# Substitutions in a nanobody against a Thermaceae heat-shock protein

The target was a heat-shock protein from Thermaceae, or possibly one domain of it.

Target sequence: MLEPLDRLETLRKLRELQRRLAELTYQLTGEEVAAWAPPVDVLEEEEAYVLLVDVPGVRPEDLELLEEGSVLTLAGVRHPLPGTYLQEERPYGVFRRTLHLPGPVEEGSAKATLRNGVLEIRLKKAPAKALPL

Starting nanobody (VHH) sequence: EVQLQESGGGLVQAGGSLRLSCAASGSIPAGSYTGWYRQAPGKQREVVAVIYSFGVTDYVDSVKGRFTISRDNAKNTVYLQMNSLKPEDTAVYYCNVRSFFEGVPDEWGKGTLVTVSS

Predicted structure:
Amino acid sequence: MLEPLDRLETLRKLRELQRRLAELTYQLTGEEVAAWAPPVDVLEEEEAYVLLVDVPGVRPEDLELLEEGSVLTLAGVRHPLPGTYLQEERPYGVFRRTLHLPGPVEEGSAKATLRNGVLEIRLKKAPAKALPL
Amino acid sequence: EVQLQESGGGLVQAGGSLRLSCAASGSIPAGSYTGWYRQAPGKQREVVAVIYSFGVTDYVDSVKGRFTISRDNAKNTVYLQMNSLKPEDTAVYYCNVRSFFEGVPDEWGKGTLVTVSS
Repeated sequence: MLEPLDRLETLRKLRELQRRLAELTYQLTGEEVAAWAPPVDVLEEEEAYVLLVDVPGVRPEDLELLEEGSVLTLAGVRHPLPGTYLQEERPYGVFRRTLHLPGPVEEGSAKATLRNGVLEIRLKKAPAKALPL
Repeated sequence: EVQLQESGGGLVQAGGSLRLSCAASGSIPAGSYTGWYRQAPGKQREVVAVIYSFGVTDYVDSVKGRFTISRDNAKNTVYLQMNSLKPEDTAVYYCNVRSFFEGVPDEWGKGTLVTVSS
């Protein structure tokens, strides 16, 4: 019985359609459309927020991090290895995660380390907005 | 590692336009994003605009709608198109490349002077 191979072809077709849709959307709008989203944990420390992001197989040069106040956006791309696939379950292509932190972070304070396919991002907390002079 | 060269500054009348260029050479670090900053006489350096590797941009409120940051990947050059210039835009403009990866130092250009006369 070839049920696993039939499922693999169906999953492959779905992923190819998702990737083609992302490409077409970019051509029409100039905006990248995410094909998948990595899992993320958010931890709170006394003076920092720490994010743990599962991005196995993502290269450092294919990562992007945007911070705006208390909003953090992680984006990037995972490239498939070229080859003939007998089973294809891992998502690939453009990914994006937008996260809302409990409070604001110090601008430009994000520092990341990529180890064993886990991206650890540390952000220093900013003080509460001060009153004007 | 990466070296930055600004150009395109000069003297312009209020209401005029200038286009600044930031050409990058050398190895661009992973996780890098490029920004334009400015420093007016007697003031601290402030961010003006940032462009991320996927083309997402952000601006300080005082320049929104007037300035546009863009990138030409073939030339490794980031531009700042400055329209509707005002005397308060007078400053030395710097580009930089920063990385969100730990251990990668910021790189700054030497700056280009923009003077907006009334």

The site on the target covered the strand L63–E68, the loop residues P60 and E61 just before it, and the loop and strand running from E107 to L114, along with parts of nearby strands. All structures and changes in binding were computed, not measured. Each mutant was made by substituting binder residues in the running best, initially the starting design.

## Mutant 1: F100M

The starting design could not be placed reliably on the target, so F100 in CDR3 had no known partners. F100M was predicted to make the binder less sticky toward the target. The mutant's placement was also uncertain, leaving no contacts to explain the loss, and it was dropped.

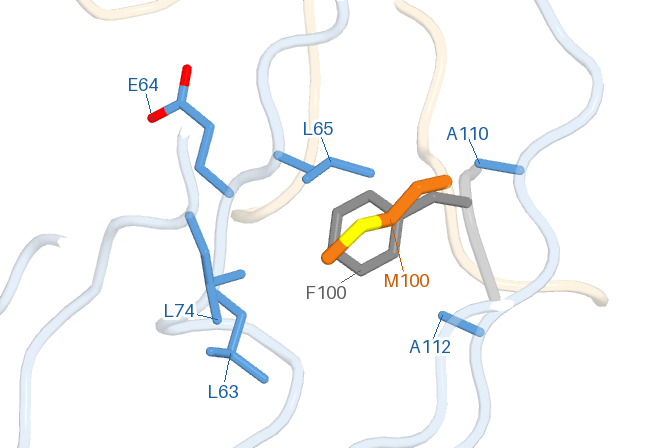
F100M near target L63, E64, L65 and A112, with the old side chain gray, the new one orange and target residues blue. Only one of the repeated predictions is pictured each time, with dashes for its possible hydrogen bonds; the text goes by what most predictions agree on, which may be fewer bonds.

## Mutant 2: G31A/S32R

Two small CDR1 residues, likewise without known partners, were enlarged. Versus the running best, G31A/S32R was predicted to bind worse. No dependable binding mode emerged to show why, and the starting design stayed.

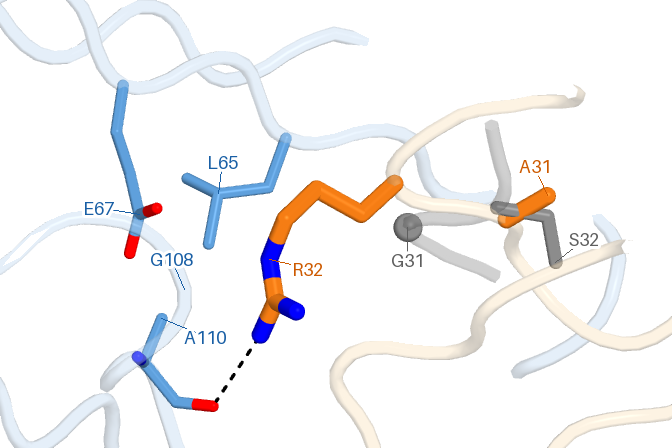
G31A/S32R near target L65, E67, G108 and A110, with the old binder laid onto the new pose.

## Mutant 3: S53R/F54L

In CDR2, where contacts were still undefined, serine became arginine and phenylalanine became leucine. Predicted binding improved, and this mutant became the running best. The binder now settled into a defined position. Its R53 formed a salt bridge with target E64 and a hydrogen bond to the backbone of target E61, while L54 lay against E64. A positive charge plausibly suited this acidic stretch, although neither substitution was tested alone.

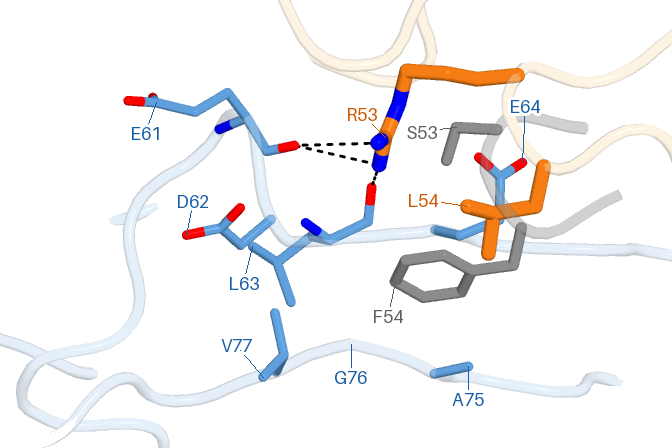
S53R/F54L near target E61, D62, E64 and A75.

## Mutant 4: L54I/F100L

Binder L54 rested on target E64, and F100 covered target L63, E64 and L65 while sharing a backbone hydrogen bond with A112. In the prediction, L54I/F100L left the binder far less sticky, and it was discarded. The defined placement disappeared. Either change in side-chain shape could have spoiled the fit along the strand.

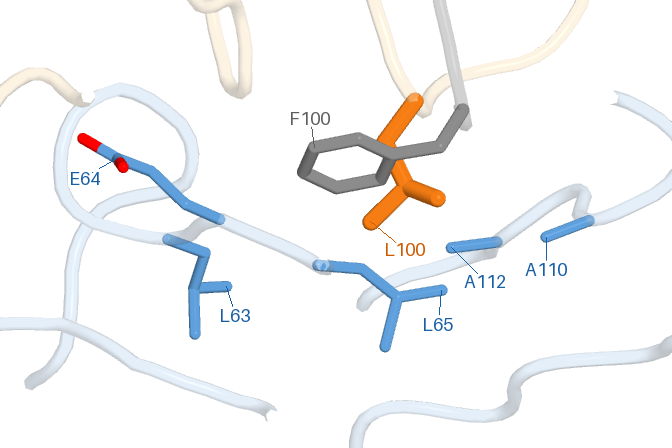
F100L near target L63, E64, L65 and A112.

## Mutant 5: L54F/F101Y

Binder L54 touched target E64, and F101 in CDR3 sat against target P60 and A112. L54F/F101Y was computed to bind about as well as the running best and was not kept. F54 spread over target D62, E64, A75 and G76, and Y101 added a hydrogen bond to the backbone of target P60. The extra contacts brought no evident net gain.

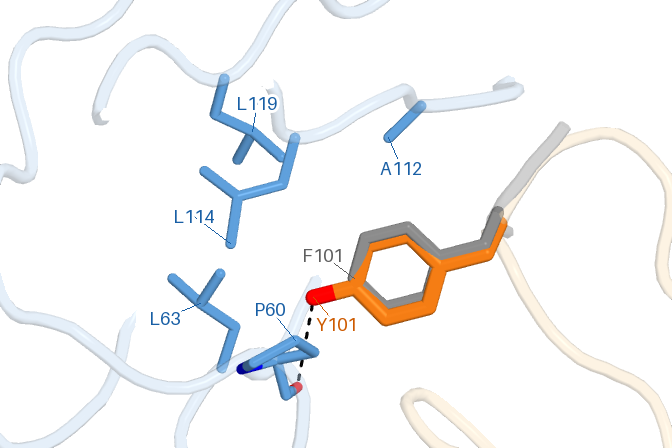
F101Y near target P60, L63, A112 and L119.

## Mutant 6: Y52V/L54I

In CDR2, Y52 lay across target E64 and L66, and L54 also met E64. Modelled binding weakened with Y52V/L54I, so the running best stood. The mutant could not be placed reliably. Both new side chains branch close to the backbone, which may have fitted the loop poorly.

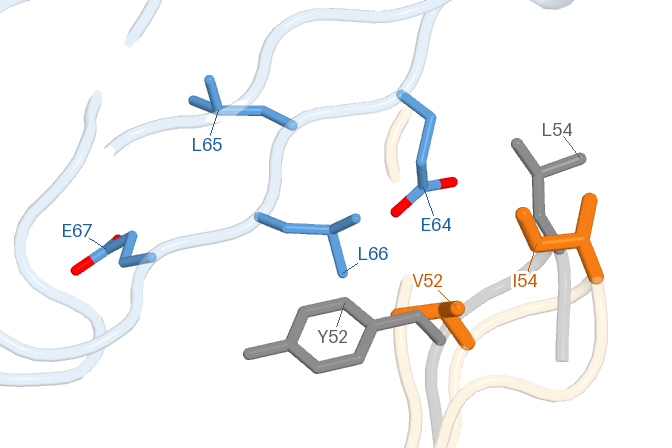
Y52V/L54I near target E64, L65 and L66, with the mutant laid onto the earlier design's pose.

## Mutant 7: F100I/V104I

Binder F100 covered target L63 through L65, whereas V104, further along CDR3, only grazed target K111. F100I/V104I was predicted to render the binder far less sticky and was rejected. The binding mode again became uncertain. Position 100 was the likelier cause given its closer contact, but the pair was not separated.

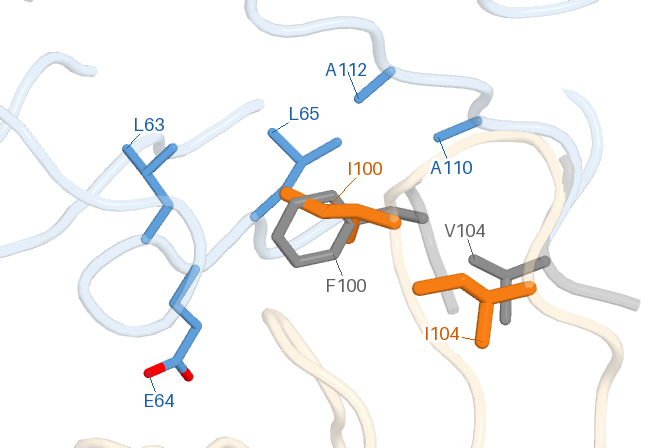
F100I/V104I with target L63, E64, L65 and A112.

## Mutant 8: Y33R

Y33 in CDR1 made only glancing contact with target G108. Versus the running best, Y33R was predicted to bind better, and it was carried forward. R33 formed a salt bridge with target E107, while binder R98 and F100 gained packing against target G108 and A112, respectively. This lone substitution probably helped by turning an underused position into a partner for an acidic side chain.

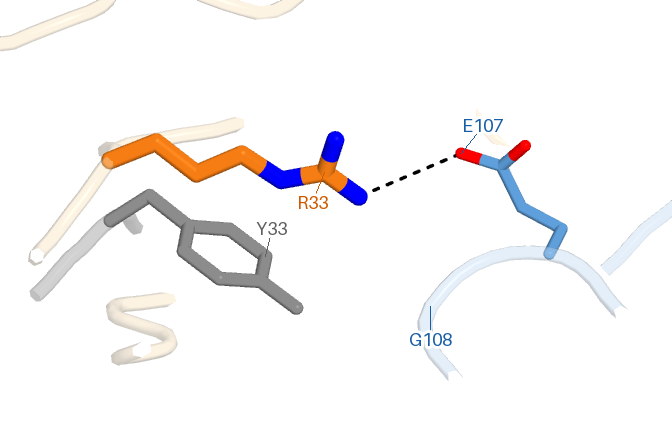
Y33R near target E107 and G108.

## Mutant 9: Y52L/V56D/D58G

In CDR2, Y52 touched target E64 and L66, V56 touched L66, and D58 sat near the like charge of target E68. Computed binding improved greatly, and Y52L/V56D/D58G became the running best.

The binder shifted on the target. L52 lay along target E64, L65 and L66, D56 formed a salt bridge with target R96 despite nearby target E31, and G58 just brushed target L66 and E68. Binder R33 gained a salt bridge to target E67, and binder V47 and V50 reached target E107 and L66, respectively, although L54 and E102 of the binder lost some packing. Less repulsion, new charge pairs and a closer fit could all have contributed.

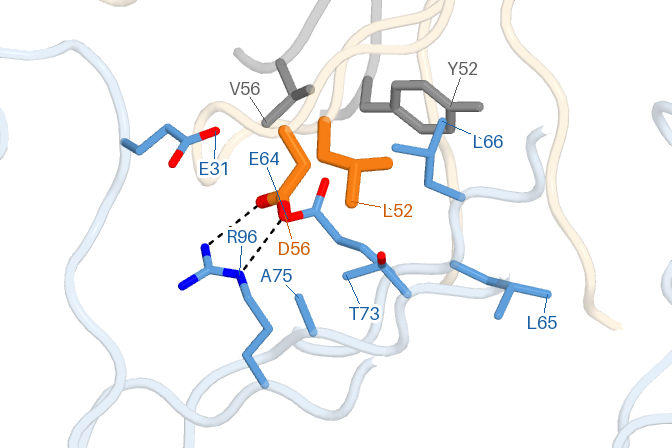
Y52L and V56D near target E31, E64, L65, L66 and R96.

## Mutant 10: F101L/E102R

Binder F101 now nestled among target P60, A112, T113 and L119, and E102 bonded backbone to backbone with A112. F101L/E102R made the modelled binder less sticky and was set aside. R102 kept the backbone bond, but L101 reached only target P60. Losing the ring's broad packing was the likely cost.

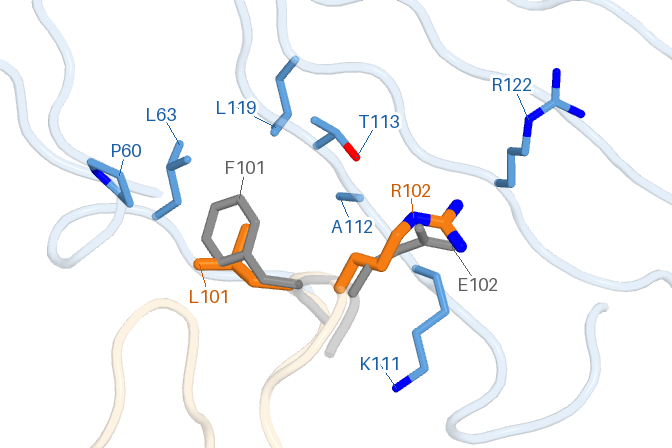
F101L/E102R near target P60, A112, T113 and L119.

## Mutant 11: R53K/L54R/F101W

Binder R53 engaged target E64 and the E61 backbone. L54 packed against target E32, A75, G76 and V94, and F101 occupied the patch around target P60 and A112. The triple mutant was predicted to bind worse than the running best and was dropped.

K53 lost the bond to target E61. R54 gained a salt bridge with target E32 but left A75, G76 and V94, and W101 additionally reached target L63 and L114. Losses elsewhere, including the salt bridge from binder K64 to target E68, may have helped outweigh these gains.

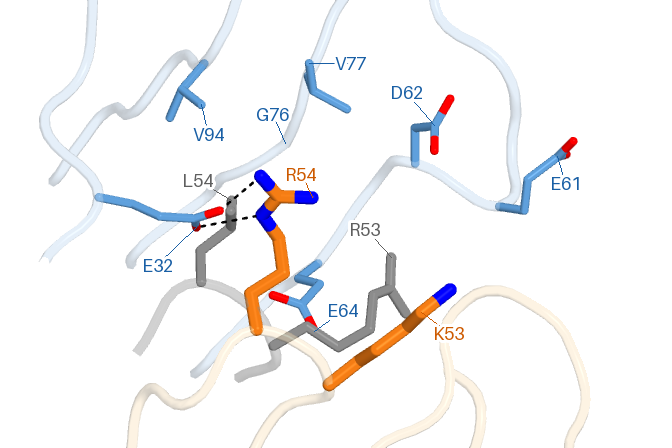
R53K and L54R near target E32, E61, E64, V77 and V94.

## Mutant 12: G58K/F100M

Binder G58 scarcely reached target L66 and E68, while F100 contacted target L63 through L65, A110, A112 and L119. Predicted binding improved, and both substitutions entered the running best.

K58 packed against target L66 and E68, hydrogen-bonded to the E67 backbone, and formed salt bridges with E67 and E107. M100 kept the backbone bond to target A112 but no longer packed against A110 or L119. Since F100M alone had hurt the starting design, lysine seemed the likelier source of the gain, though the background had changed considerably.

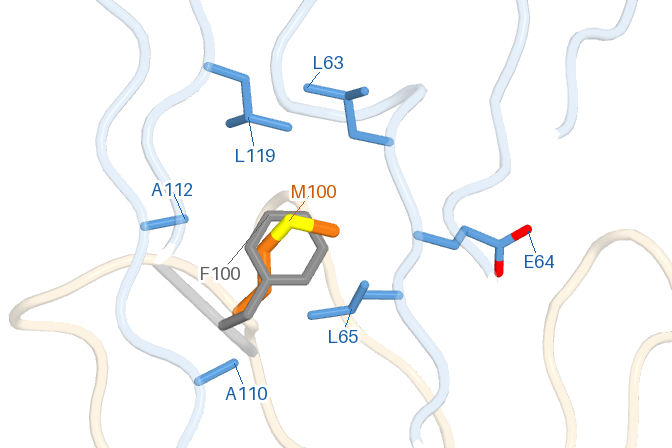
F100M near target L63, L65, A110, A112 and L119.

## Mutant 13: V50L/F101Y

V50 in CDR2 touched target L66, and F101 met target P60, A112, T113 and L119. V50L/F101Y was computed to leave the binder less sticky and was not adopted. L50 still touched L66, while Y101 bonded to the target P60 backbone but lost T113 and L119. Binder G31 and R33 also lost hydrogen bonds to the target backbone. As in mutant 5, tyrosine's extra bond came without a net benefit, and here the added bulk may have displaced neighbours.

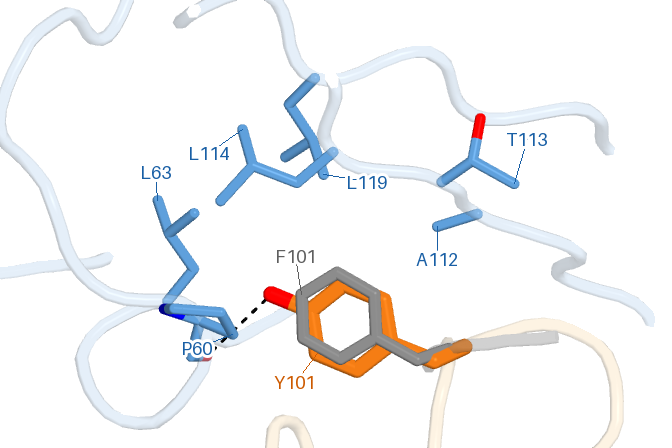
F101Y near target P60, A112, T113 and L119.

## Mutant 14: G31M/S32F/F101S

Binder G31 shared a backbone hydrogen bond with target P60, S32 skimmed target L63 and E64, and F101 spanned target P60, A112, T113 and L119. Versus the running best, this mutant was predicted to bind far worse, and it was discarded. M31 packed against target L63 and A112, and F32 made backbone bonds with target L63 and L65, but S101 hardly reached even A112. The new CDR1 contacts apparently could not replace the ring, or brought strain of their own.

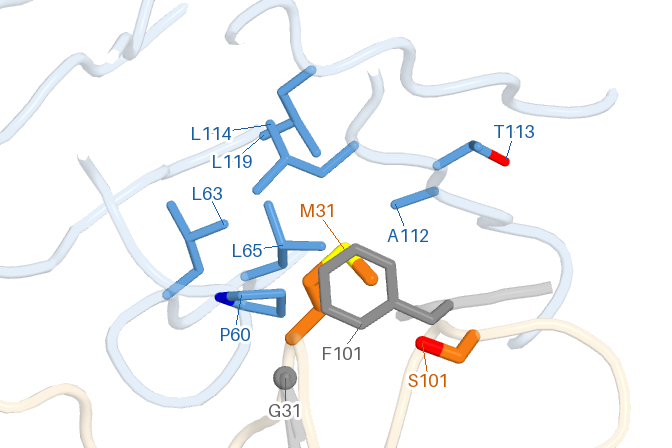
G31M and F101S near target P60, L63, A112 and L119.

## Mutant 15: K58D

Binder K58 bridged target E67 and E107 and lay against L66 and E68. With K58D, predicted binding weakened, so lysine stayed. D58 kept the packing but lost the salt bridges and put a negative charge beside target E68, which also lost its bridge to binder K64. This single substitution pointed to charge as an important part of lysine's contribution.

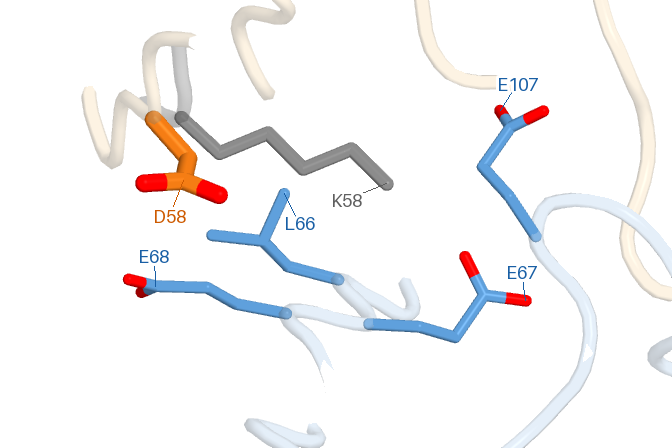
K58D near target L66, E67, E68 and E107.

## Mutant 16: R33I/D56S

Binder R33 paired with target E67 and E107 and bonded to the L65 backbone, while D56 paired with target R96. R33I/D56S was predicted to render the binder far less sticky and was rejected. I33 only grazed target L65, and S56 had no lasting partner. Removing salt bridges at both positions probably explained the size of the loss.

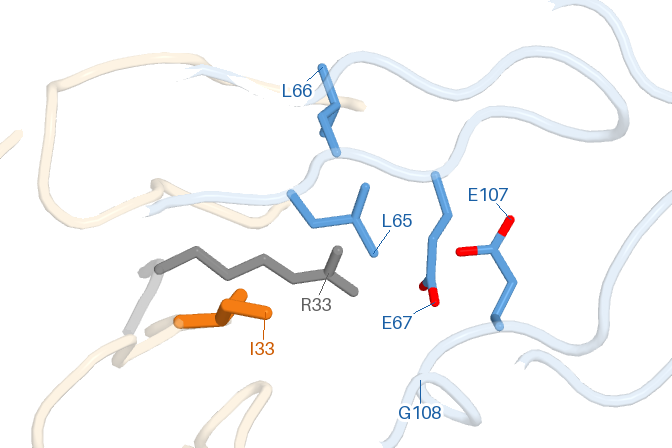
R33I near target L65, E67 and E107.

## Mutant 17: G31Y/L52K

Binder G31 bonded to the backbone of target P60, and L52 lay along target E64 through L66. G31Y/L52K was computed to bind far worse than the running best and was dropped. No reliable placement remained, so crowding by tyrosine or burial of the lysine charge could only be guessed at.

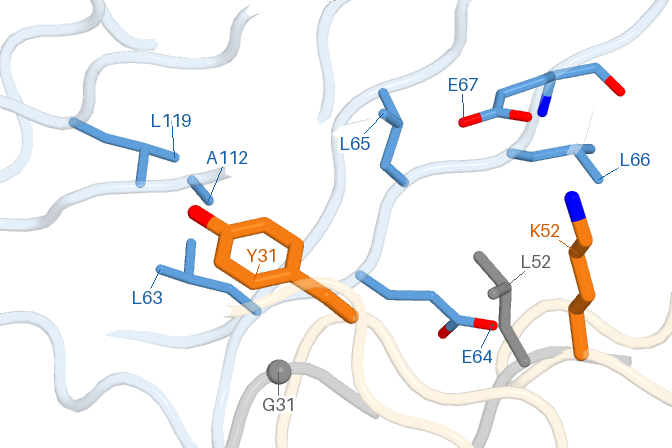
G31Y/L52K near target L63, E64, L65, L66 and A112.

## Mutant 18: S32T/R33F/L52Y

Binder S32 lightly touched target L63 and E64, R33 held target E67 and E107, and L52 covered target E64 through L66. Modelled binding weakened sharply, and the running best was retained. The mutant had no well-defined position. Phenylalanine could not supply arginine's salt bridges, and tyrosine, accommodated at 52 earlier, may no longer have fitted the shifted interface.

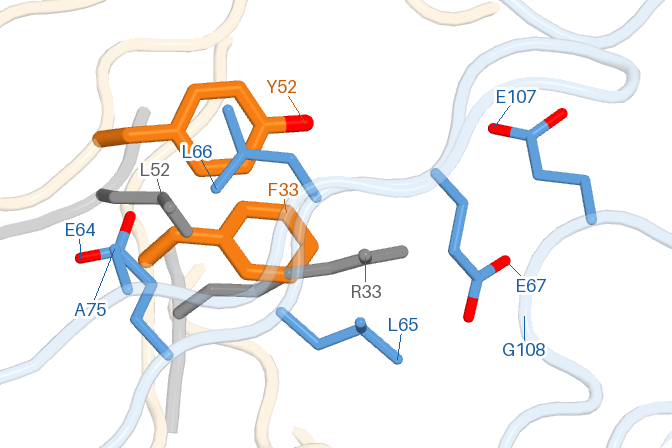
R33F and L52Y near target E64, L66, E67 and E107.

## The overall best design

Mutant 12 was the overall best, carrying Y33R/Y52L/S53R/F54L/V56D/D58K/F100M relative to the start. It was predicted to bind far better than the starting design, with a confidently modelled interface.

Final sequence: EVQLQESGGGLVQAGGSLRLSCAASGSIPAGSRTGWYRQAPGKQREVVAVILRLGDTKYVDSVKGRFTISRDNAKNTVYLQMNSLKPEDTAVYYCNVRSMFEGVPDEWGKGTLVTVSS

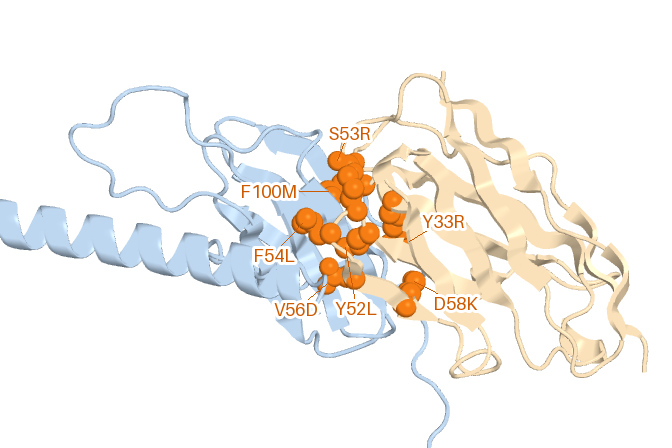
The final complex, with the target pale blue, the binder pale orange and side chains that differ from the start as orange spheres.

## What this target wants from a binder

The predictions favored positive side chains facing the target's glutamates. The clearest cases, each tested by a single substitution, were binder R33 and K58, both paired with target E67 and E107. Binder R53 beside target E61 and E64, and D56 opposite target R96, fitted the same charge matching, though each arrived with other substitutions.

They also favored moderately sized nonpolar side chains against the strands: binder L52 on target E64 through L66, L54 toward target A75 and V94, and methionine or phenylalanine at 100 over target L63 through L65. No mutant replacing binder F101 improved on its fit among target P60, A112, T113 and L119. Backbone hydrogen bonds from binder G31 to target P60, and from M100 and E102 to target A112, supported this packing.

The predictions argued against an acid at binder position 58, losing arginine at 33, leucine or isoleucine at 100, smaller side chains at 101, and added bulk at 31 and 32. Most of these warnings came from combined substitutions and so remained inferences. Extra contacts alone did not ensure better predicted binding, whereas every improvement included a new salt bridge.